# Fitting a minibinder to a charged site with hydrophobic patches

The binding site on the RNA 2',3'-cyclic phosphodiesterase of *Archaeoglobus fulgidus* posed a problem of mixed chemistry. Arginines and lysines, which invite acidic partners, lay beside valine, leucine, proline and phenylalanine, which prefer nonpolar company. A binder had to accommodate both within a few turns of helix.

The target sequence: MRLFVAVDVDDSIREKVKPILKELSGVSGVKAVEPENLHITLLFLGEVGEEKLARIEERLSEVTFQPFKISFEGVGAFPNPGSPRVVWIGVKEEGELTRLANSVYEKLKKLGFRRDKDFKAHLTVGRVKRKNPEVADIVRKYSSESFGEMEVRDFRLKQSILTPKGPIYKDLRVFE

The starting design, a 64-residue minibinder with three helices: MFKLTPEEEEEALRIFEERRGEFPGLSFKDVLREFVKSGMKVEDFENFLDDYFFEEAEAGQFFN

The two are predicted to dock like this:
Amino acid sequence: MRLFVAVDVDDSIREKVKPILKELSGVSGVKAVEPENLHITLLFLGEVGEEKLARIEERLSEVTFQPFKISFEGVGAFPNPGSPRVVWIGVKEEGELTRLANSVYEKLKKLGFRRDKDFKAHLTVGRVKRKNPEVADIVRKYSSESFGEMEVRDFRLKQSILTPKGPIYKDLRVFE
Amino acid sequence: MFKLTPEEEEEALRIFEERRGEFPGLSFKDVLREFVKSGMKVEDFENFLDDYFFEEAEAGQFFN
């Protein structure tokens, strides 16, 4: 199973992000994220044997946090706007989302899961399969746009299933 | 369980090698193993390769 831990966006954020998703979907070589797939990844687990699922869920249930606000501001690209591969909306927070991601990591690190780099909060909205200079124009156009705020009340263990039409994400468990 | 014919595996390898520079750190052996497990047809390999890479890259930060 390909597993990851994530925070979903709420409906108000989803609605505010739909216009940029539509704009990106019109750019040749760019695949926009489906609105129902919008999330902030806390930790990607990769390929995981089903026998580990119960232990993963147990460790995740030990994570505690109080609800907190995050805001969605600006658009950028990884590795950079001049050579974009991932287009994202920035997530502004006061460290609580980063602490949640780190708590998830510390619990799952005990089961042997690793991450290469520190958590960077972002909301992926598009993936660049082929170079297209329009991507840089879109990033510049929205560099200071606000997409609203939401409260983080839960996080989820999700399964990614790759299909001919793209990924399908299943919620395996919700944690509060 | 699907197996790829030698011709299908060669096609997948050709696609991967032509675009290798776009997928730093990605192993053809690992991609092919997961592709075969998915049960998709070889004509879907290129889209699978992109989607698989983006999941790995966002997690493993293959983008420098």
């Amino acid at each position: 199973m390909r597993l990851f831990v994530a925070v979903d966006v709420d409906d108000s954020i989803r609605e505010k992000v739909k216009p940029i998703l539509k704009e990106l979907s019109g750019v040749s070589g760019v695949k926009a994220v489906e609105p129902e797939n919008l999330h902030i990844t806390l930790l990607f687990l990769g390929e995981v044997g089903e026998e580990k699922l119960a232990r993963i869920e147990e460790r995740l249930s030990e994570v505690t946090f109080q609800p907190f606000k995050i805001s969605f501001e600006g658009v950028g690209a990884f590795p950079n706007p001049g050579s974009p591969r991932v287009v994202w909306i920035g997530v502004k927070e006061e460290g609580e989302l980063t602490r949640l991601a780190n708590s998830v990591y510390e619990k799952l690190k005990k089961l042997g899961f690793r991450r290469d780099k520190d958590f960077k909060a972002h909301l992926t909205v598009g993936r660049v399969k082929r170079k297209n200079p329009e991507v840089a124009d879109i990033v510049r156009k929205y560099s200071s746009e606000s997409f609203g705020e939401m409260e983080v009340r839960d996080f989820r263990l999700k399964q990614s299933i790759l299909t001919p039409k793209g990924p399908i994400y299943k919620d395996l468990r919700v944690f509060e | 369980m699907f197996k790829l014919t030698p011709e299908e595996e060669e096609e997948a390898l050709r696609i991967f090698e032509e675009r290798r520079g776009e997928f730093p750190g990605l192993s053809f052996k690992d991609v092919l193993r997961e592709f075969v497990k998915s049960g998709m047809k070889v004509e879907d390999f290129e889209n699978f390769l992109d989607d698989y890479f983006f999941e790995e890259a966002e997690a493993g930060q293959f983008f420098n």

All structures and outcomes here were computed rather than measured, so every effect on binding is a prediction. In each round, a script made substitutions in the best design so far, always on the binder.

## Helices 1 and 2 and the loops

Round 1 put histidine in place of Glu34 and was predicted to boost binding slightly. The glutamate, on helix 2, had sat near the target's Glu47, whereas histidine only grazed that residue and the target's Arg2. Relief of repulsion between like charges was the likely benefit, and His34 was kept.

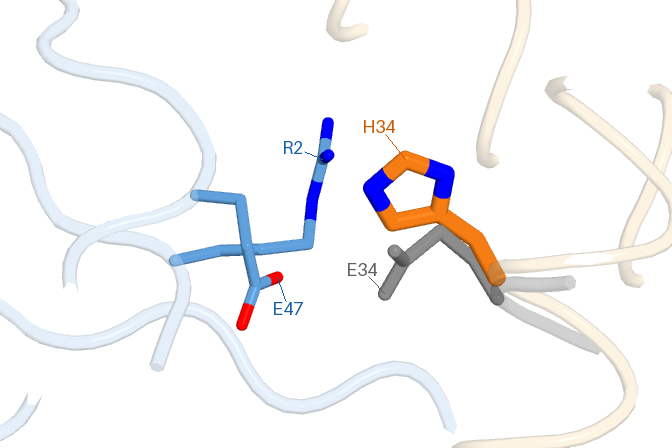
Histidine in place of Glu34 near target Arg2 and Glu47, with the old side chain gray, the new one orange and target residues blue. Only one of the repeated predictions is pictured each time, with dashes for its possible hydrogen bonds; the text goes by what most predictions agree on, which may be fewer bonds.

Round 2 combined tyrosine in place of Glu22, tyrosine in place of Met40 and leucine in place of Asn64. Predicted binding fell sharply, and the set was dropped. The binder shifted, position 22 lost its backbone hydrogen bond to target Arg85, and position 40 lost contact with target Leu162. No single substitution could be blamed.

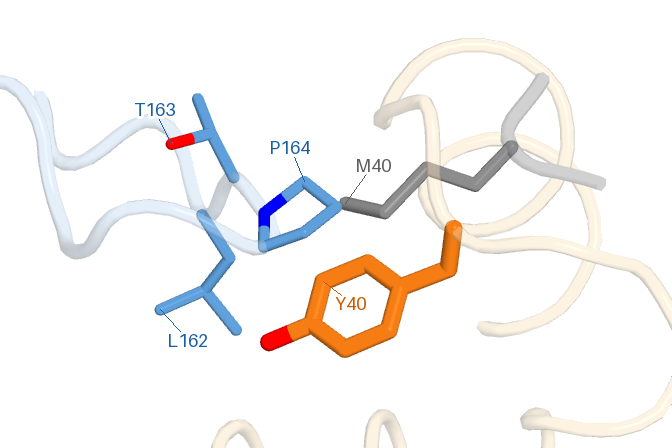
Tyrosine in place of Met40, with target Leu162, Thr163 and Pro164.

Valine in place of Ile15, in round 3, left predicted binding about the same. Neither side chain on helix 1 made lasting contact with the target, and isoleucine stayed.

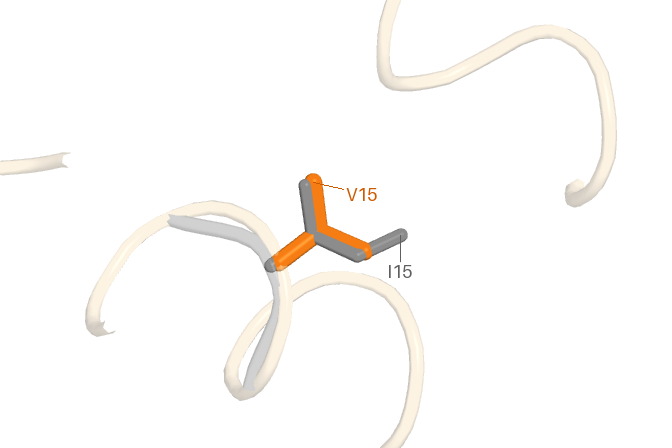
Valine in place of Ile15, with no target residue near enough to draw.

Round 4 tried tyrosine in place of Glu22 alone, with little predicted effect. Tyrosine preserved the backbone hydrogen bond to target Arg85 and lay against that arginine. It was not kept, but it seemed insufficient by itself to explain round 2.

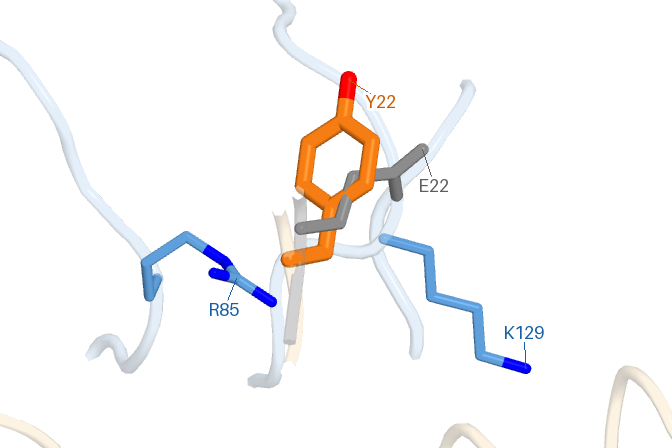
Tyrosine in place of Glu22, with target Arg85 and Lys129.

## Helix 3 along the target's surface

In round 5, serine in place of Phe54 was predicted to diminish binding. The ring had covered the target's Arg85, Val86 and Arg127, while serine reached only Arg127. An aromatic ring can shelter both a valine and the hydrocarbon stems of arginines, which probably explained the loss. Phe54 stayed.

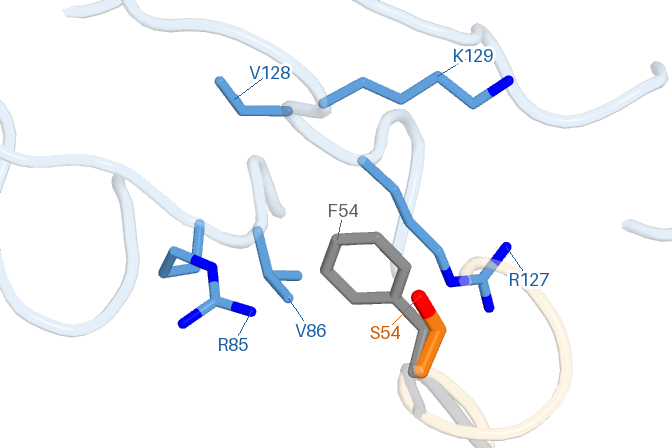
Serine in place of Phe54, with target Arg85, Val86 and Arg127.

Phenylalanine in place of Asp44 made no clear difference to predicted binding in round 6 and was set aside. Both residues rested on target Pro164, and the larger ring found no additional partner.

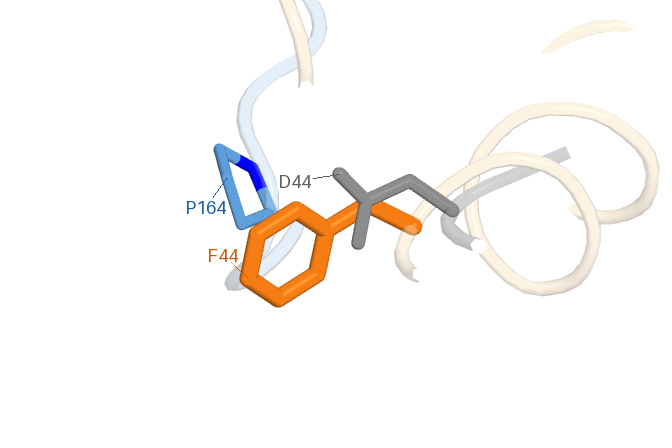
Phenylalanine in place of Asp44, beside target Pro164.

Round 7 introduced aspartate in place of Phe53, which diminished predicted binding and was rejected. Phenylalanine had only brushed target Arg85, and aspartate formed salt bridges with it and target Arg127. However, the binder's Phe54 lost its hold on target Arg85 and Val86, suggesting that the new charge pairs were worth less than the packing they displaced.

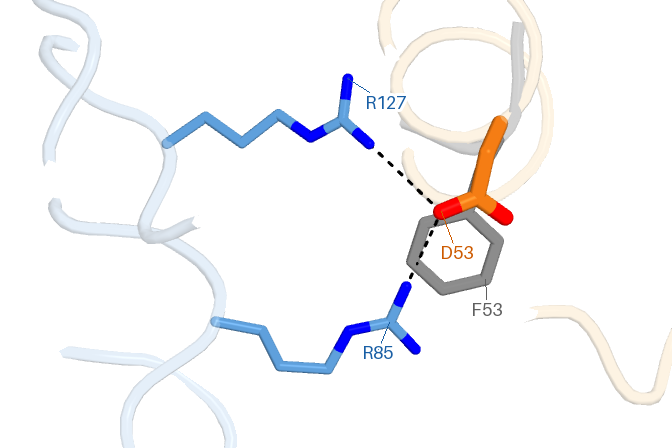
Aspartate in place of Phe53, with target Arg85 and Arg127.

## Around the target's Leu162 and Pro164

Round 8 paired histidine in place of Lys37 with glutamine in place of Asp51. Together they were predicted to diminish binding, and neither was kept. His37 had no stable target partner. Gln51 exchanged a salt bridge to target Lys129 for contacts with target Thr163, Gly166 and Pro167. Meanwhile, the binder's Met40, Tyr52 and Glu55 came away from target Leu162, a plausible cost.

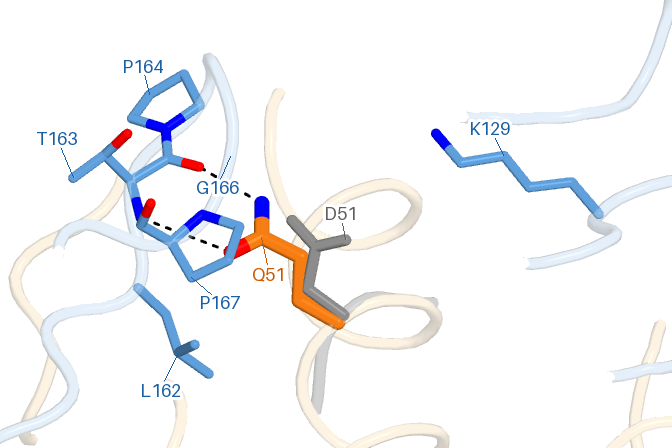
Glutamine in place of Asp51, with target Lys129, Leu162, Thr163, Gly166 and Pro167.

Round 9 brought leucine in place of Met40 and tyrosines in place of Phe48 and Phe53, for a slight predicted boost. Leu40 retained target Pro164 but gave up Leu162 and Thr163. Like their predecessors, Tyr48 rested on target Leu162 and Tyr53 skimmed target Arg85. These contacts did not explain the gain, but all three substitutions were carried forward.

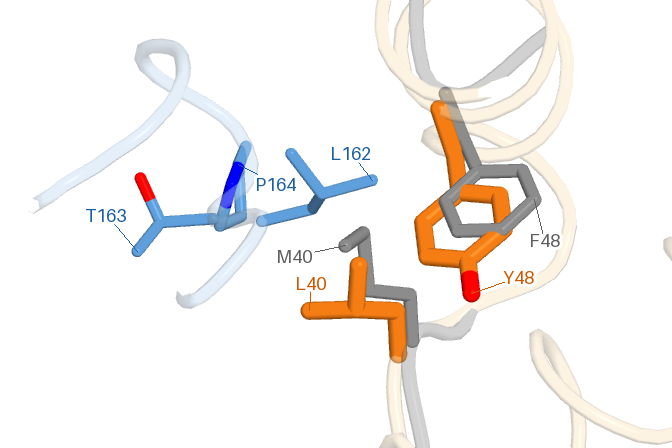
Leucine in place of Met40 and tyrosine in place of Phe48, with target Leu162, Thr163 and Pro164.

## The binder's tail and the charges of helix 3

Round 10 put glutamate in place of Lys29, histidine in place of Asp44, arginine in place of Gly60 and glycine in place of Gln61. Predicted binding held level, so none was adopted. Glu29 remained off the interface, and His44 still met target Pro164. Arg60 gained a salt bridge to target Asp116 while position 61 lost contact with target Lys120, changes that may have offset each other.

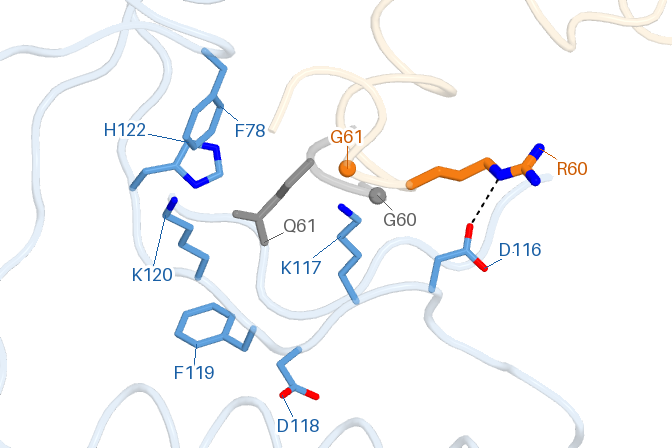
Arginine in place of Gly60 and glycine in place of Gln61, with target Asp116, Lys117 and Lys120.

With aspartate in place of Glu56 and isoleucine in place of Phe62, round 11 was predicted to diminish binding and was discarded. The shorter acid kept its salt bridge to target Arg2 but no longer lay against target Phe44, and Ile62 merely grazed target Lys117. Glutamate's extra reach may have mattered, though it was not tested separately.

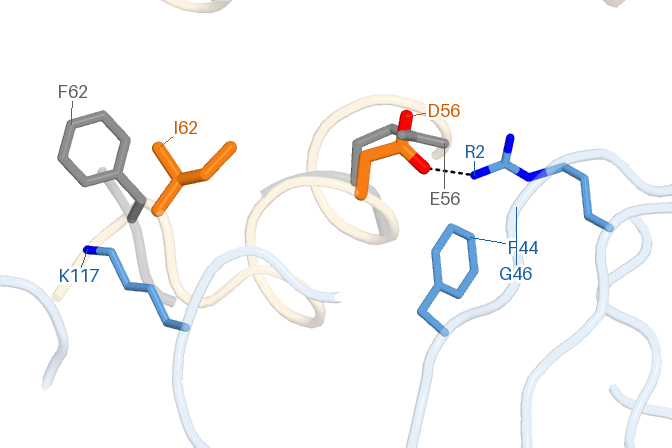
Aspartate in place of Glu56 and isoleucine in place of Phe62, with target Arg2, Phe44 and Lys117.

Round 12 used aspartate in place of Asn47 and glycine in place of Gln61. Predicted binding declined, and the pair was dropped. Asp47 turned a glancing contact with target Lys129 into a salt bridge. That was perhaps outweighed as position 61 left target Lys120 and the binder's Glu58 lost its hydrogen bond to target Thr124.

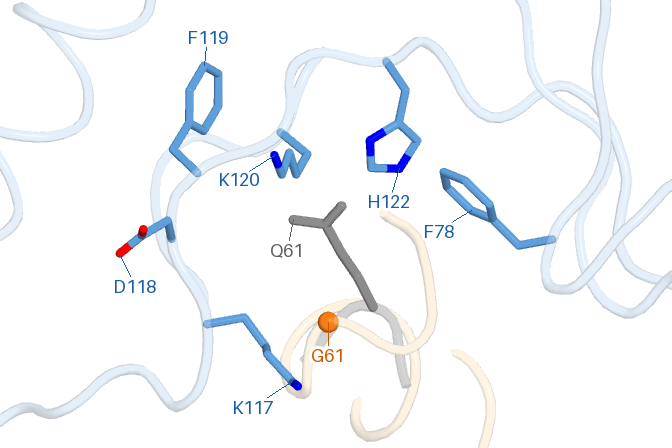
Glycine in place of Gln61, with target Lys117 and Lys120.

Methionine in place of Asp51 was predicted to leave binding essentially unchanged in round 13. It surrendered the salt bridge to target Lys129 but kept contact with target Leu162 and reached Gly166, apparently an even trade. Asp51 remained.

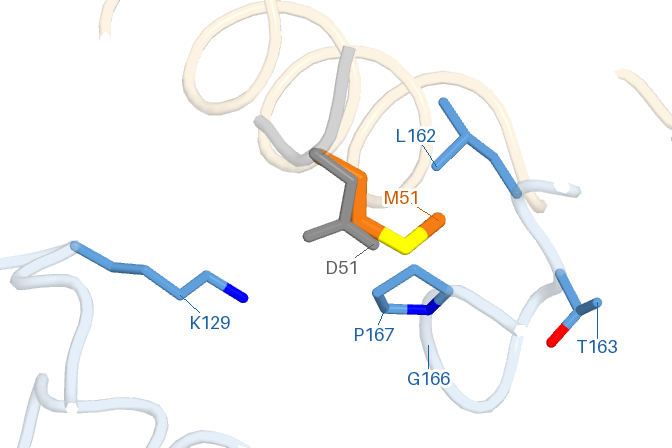
Methionine in place of Asp51, with target Lys129, Leu162 and Gly166.

In round 14, tyrosine in place of Leu32 and glycine in place of Gln61 hardly moved predicted binding and were not retained. Position 32 had no regular target partner before or after. Gly61 again let go of target Lys120, hinting that this contact was dispensable.

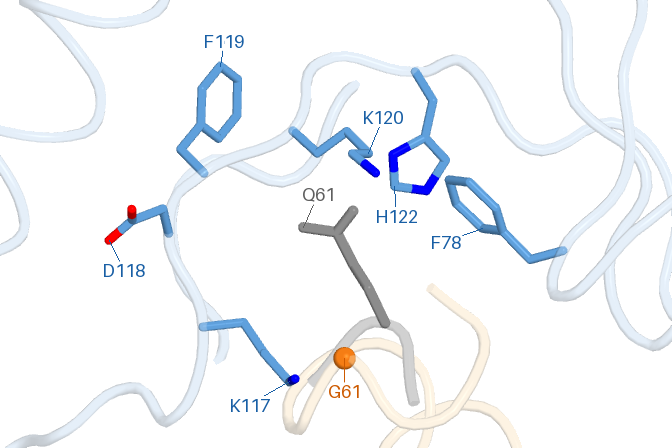
Glycine in place of Gln61, near target Phe78, Lys117 and Lys120.

Round 15 combined lysine in place of Glu10, histidine in place of Asp44 and aspartate in place of Asn47. The set was predicted to diminish binding and was rejected. Lys10 stayed clear of the target, and His44 kept contact with target Pro164. As in round 12, Asp47 paired with target Lys129 while the binder's Asp51 switched from that lysine to target Lys31. The repeated decline cast suspicion on Asp47 without isolating it.

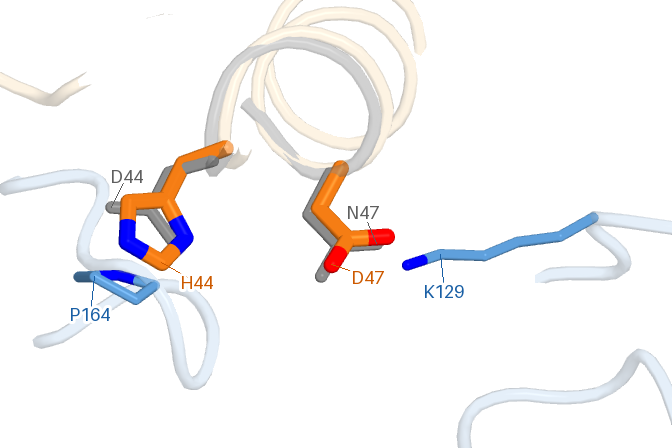
Aspartate in place of Asn47 and histidine in place of Asp44, with target Lys129 and Pro164.

## Around the target's Lys129 and Arg85

Round 16 introduced valine in place of Ile15, histidine in place of Asp44, tyrosine in place of Asp50 and glycine in place of Ala59. They were predicted to boost binding, and all four entered the best design so far. Val15 remained off the interface, His44 stayed on target Pro164, and Gly59 largely withdrew from target Phe44. Tyr50 lay against target Lys129, as aspartate had. Its ring may have suited the lysine's hydrocarbon stem, but the contacts did not identify the source of the gain.

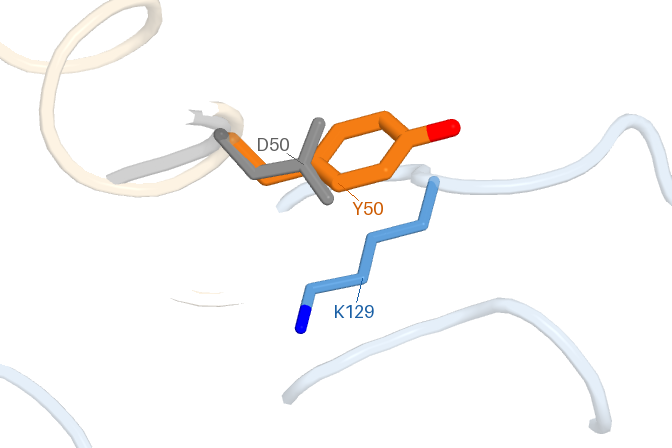
Tyrosine in place of Asp50, beside target Lys129.

Round 17 put aspartate in place of each of Glu22, Tyr50 and Phe54, and tryptophan in place of Tyr52. Predicted binding was greatly diminished, and nothing was kept. Positions 22, 50 and 52 held their partners. Asp54 formed salt bridges with target Arg85 and Lys129, but it lost target Val86, as did the binder's Glu58 and Phe63. Uncovering that valine probably contributed.

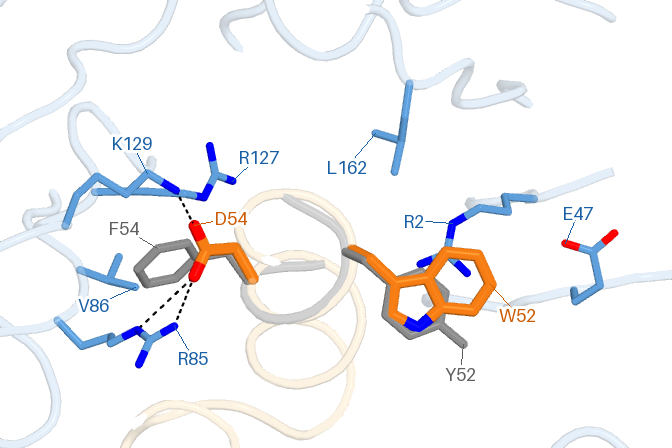
Aspartate in place of Phe54 and tryptophan in place of Tyr52, with target Arg2, Arg85, Val86, Arg127, Lys129 and Leu162.

In round 18, lysine in place of Phe2, alanine in place of His34 and asparagine in place of Phe54 were predicted to diminish binding slightly and were discarded. Lys2 made no lasting target contact, and Ala34 scarcely reached target Glu47. Like serine earlier, Asn54 held target Arg127 but lost Arg85 and Val86, consistent with a preference for the ring.

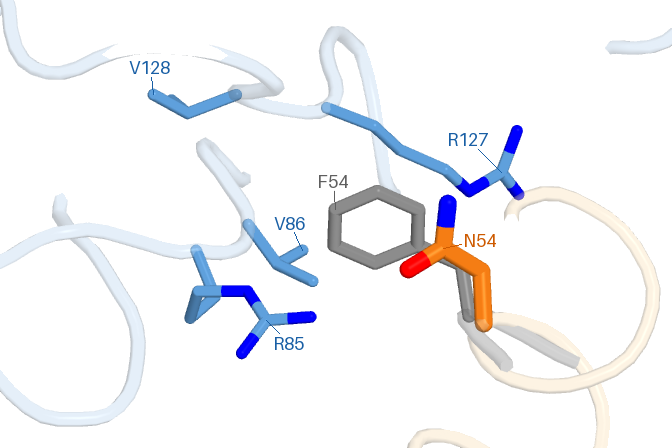
Asparagine in place of Phe54, with target Arg85, Val86 and Arg127.

Round 19 paired glutamine in place of Glu22 with arginine in place of Gly60. They gave a slight predicted boost and were kept. Gln22 lost the backbone hydrogen bond to target Arg85, and Arg60, like glycine, only brushed target Asp116. The benefit may have been indirect, since the binder's Gln61 gained hydrogen bonds with target Lys117.

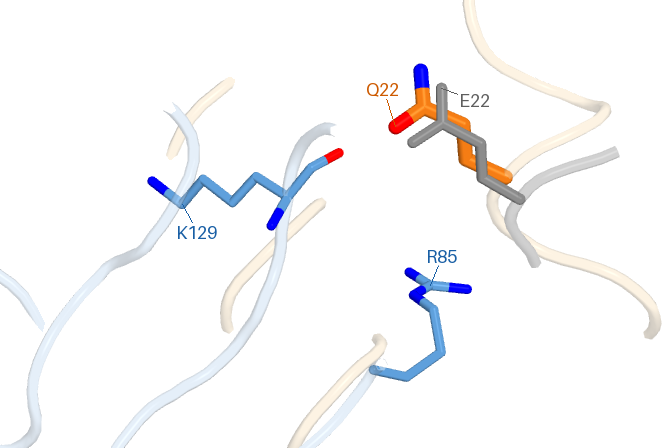
Glutamine in place of Glu22, with target Arg85 and Lys129.

## The whole interface

The best design overall came from round 19 and was predicted to bind far better than the start. It carried Val15, Gln22, His34, Leu40, His44, Tyr48, Tyr50, Tyr53, Gly59 and Arg60.

Its sequence: MFKLTPEEEEEALRVFEERRGQFPGLSFKDVLRHFVKSGLKVEHFENYLYDYYFEEAEGRQFFN

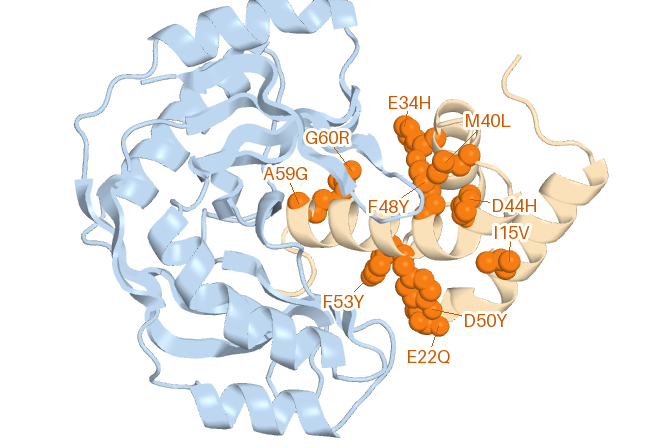
The final complex, with the target pale blue, the binder pale orange and side chains that differ from the start as orange spheres.

The predictions favored an interface carried by helix 3, with aromatic rings over the target's nonpolar surfaces. The clearest case was the binder's Phe54 across target Arg85, Val86 and Arg127, joined on Arg85 and Val86 by the tail's Phe63. The binder's Tyr48 and Tyr52 covered target Leu162, and its Tyr50 met target Lys129.

The favored design also used acids that both paired and packed: Asp51 with target Lys31 and Leu162, Glu55 and Glu56 with target Arg2 and Phe44, and Glu58 with target Arg127 and Val86. Position 51 tolerated methionine, and position 44 accepted quite different side chains.

The predictions disfavored an acid at binder position 34 facing target Glu47, small polar residues at 54, and aspartate at 53 or, less certainly, at 47 and 56. Despite the site's positive charge, they gave no reason to trade nonpolar packing for another salt bridge.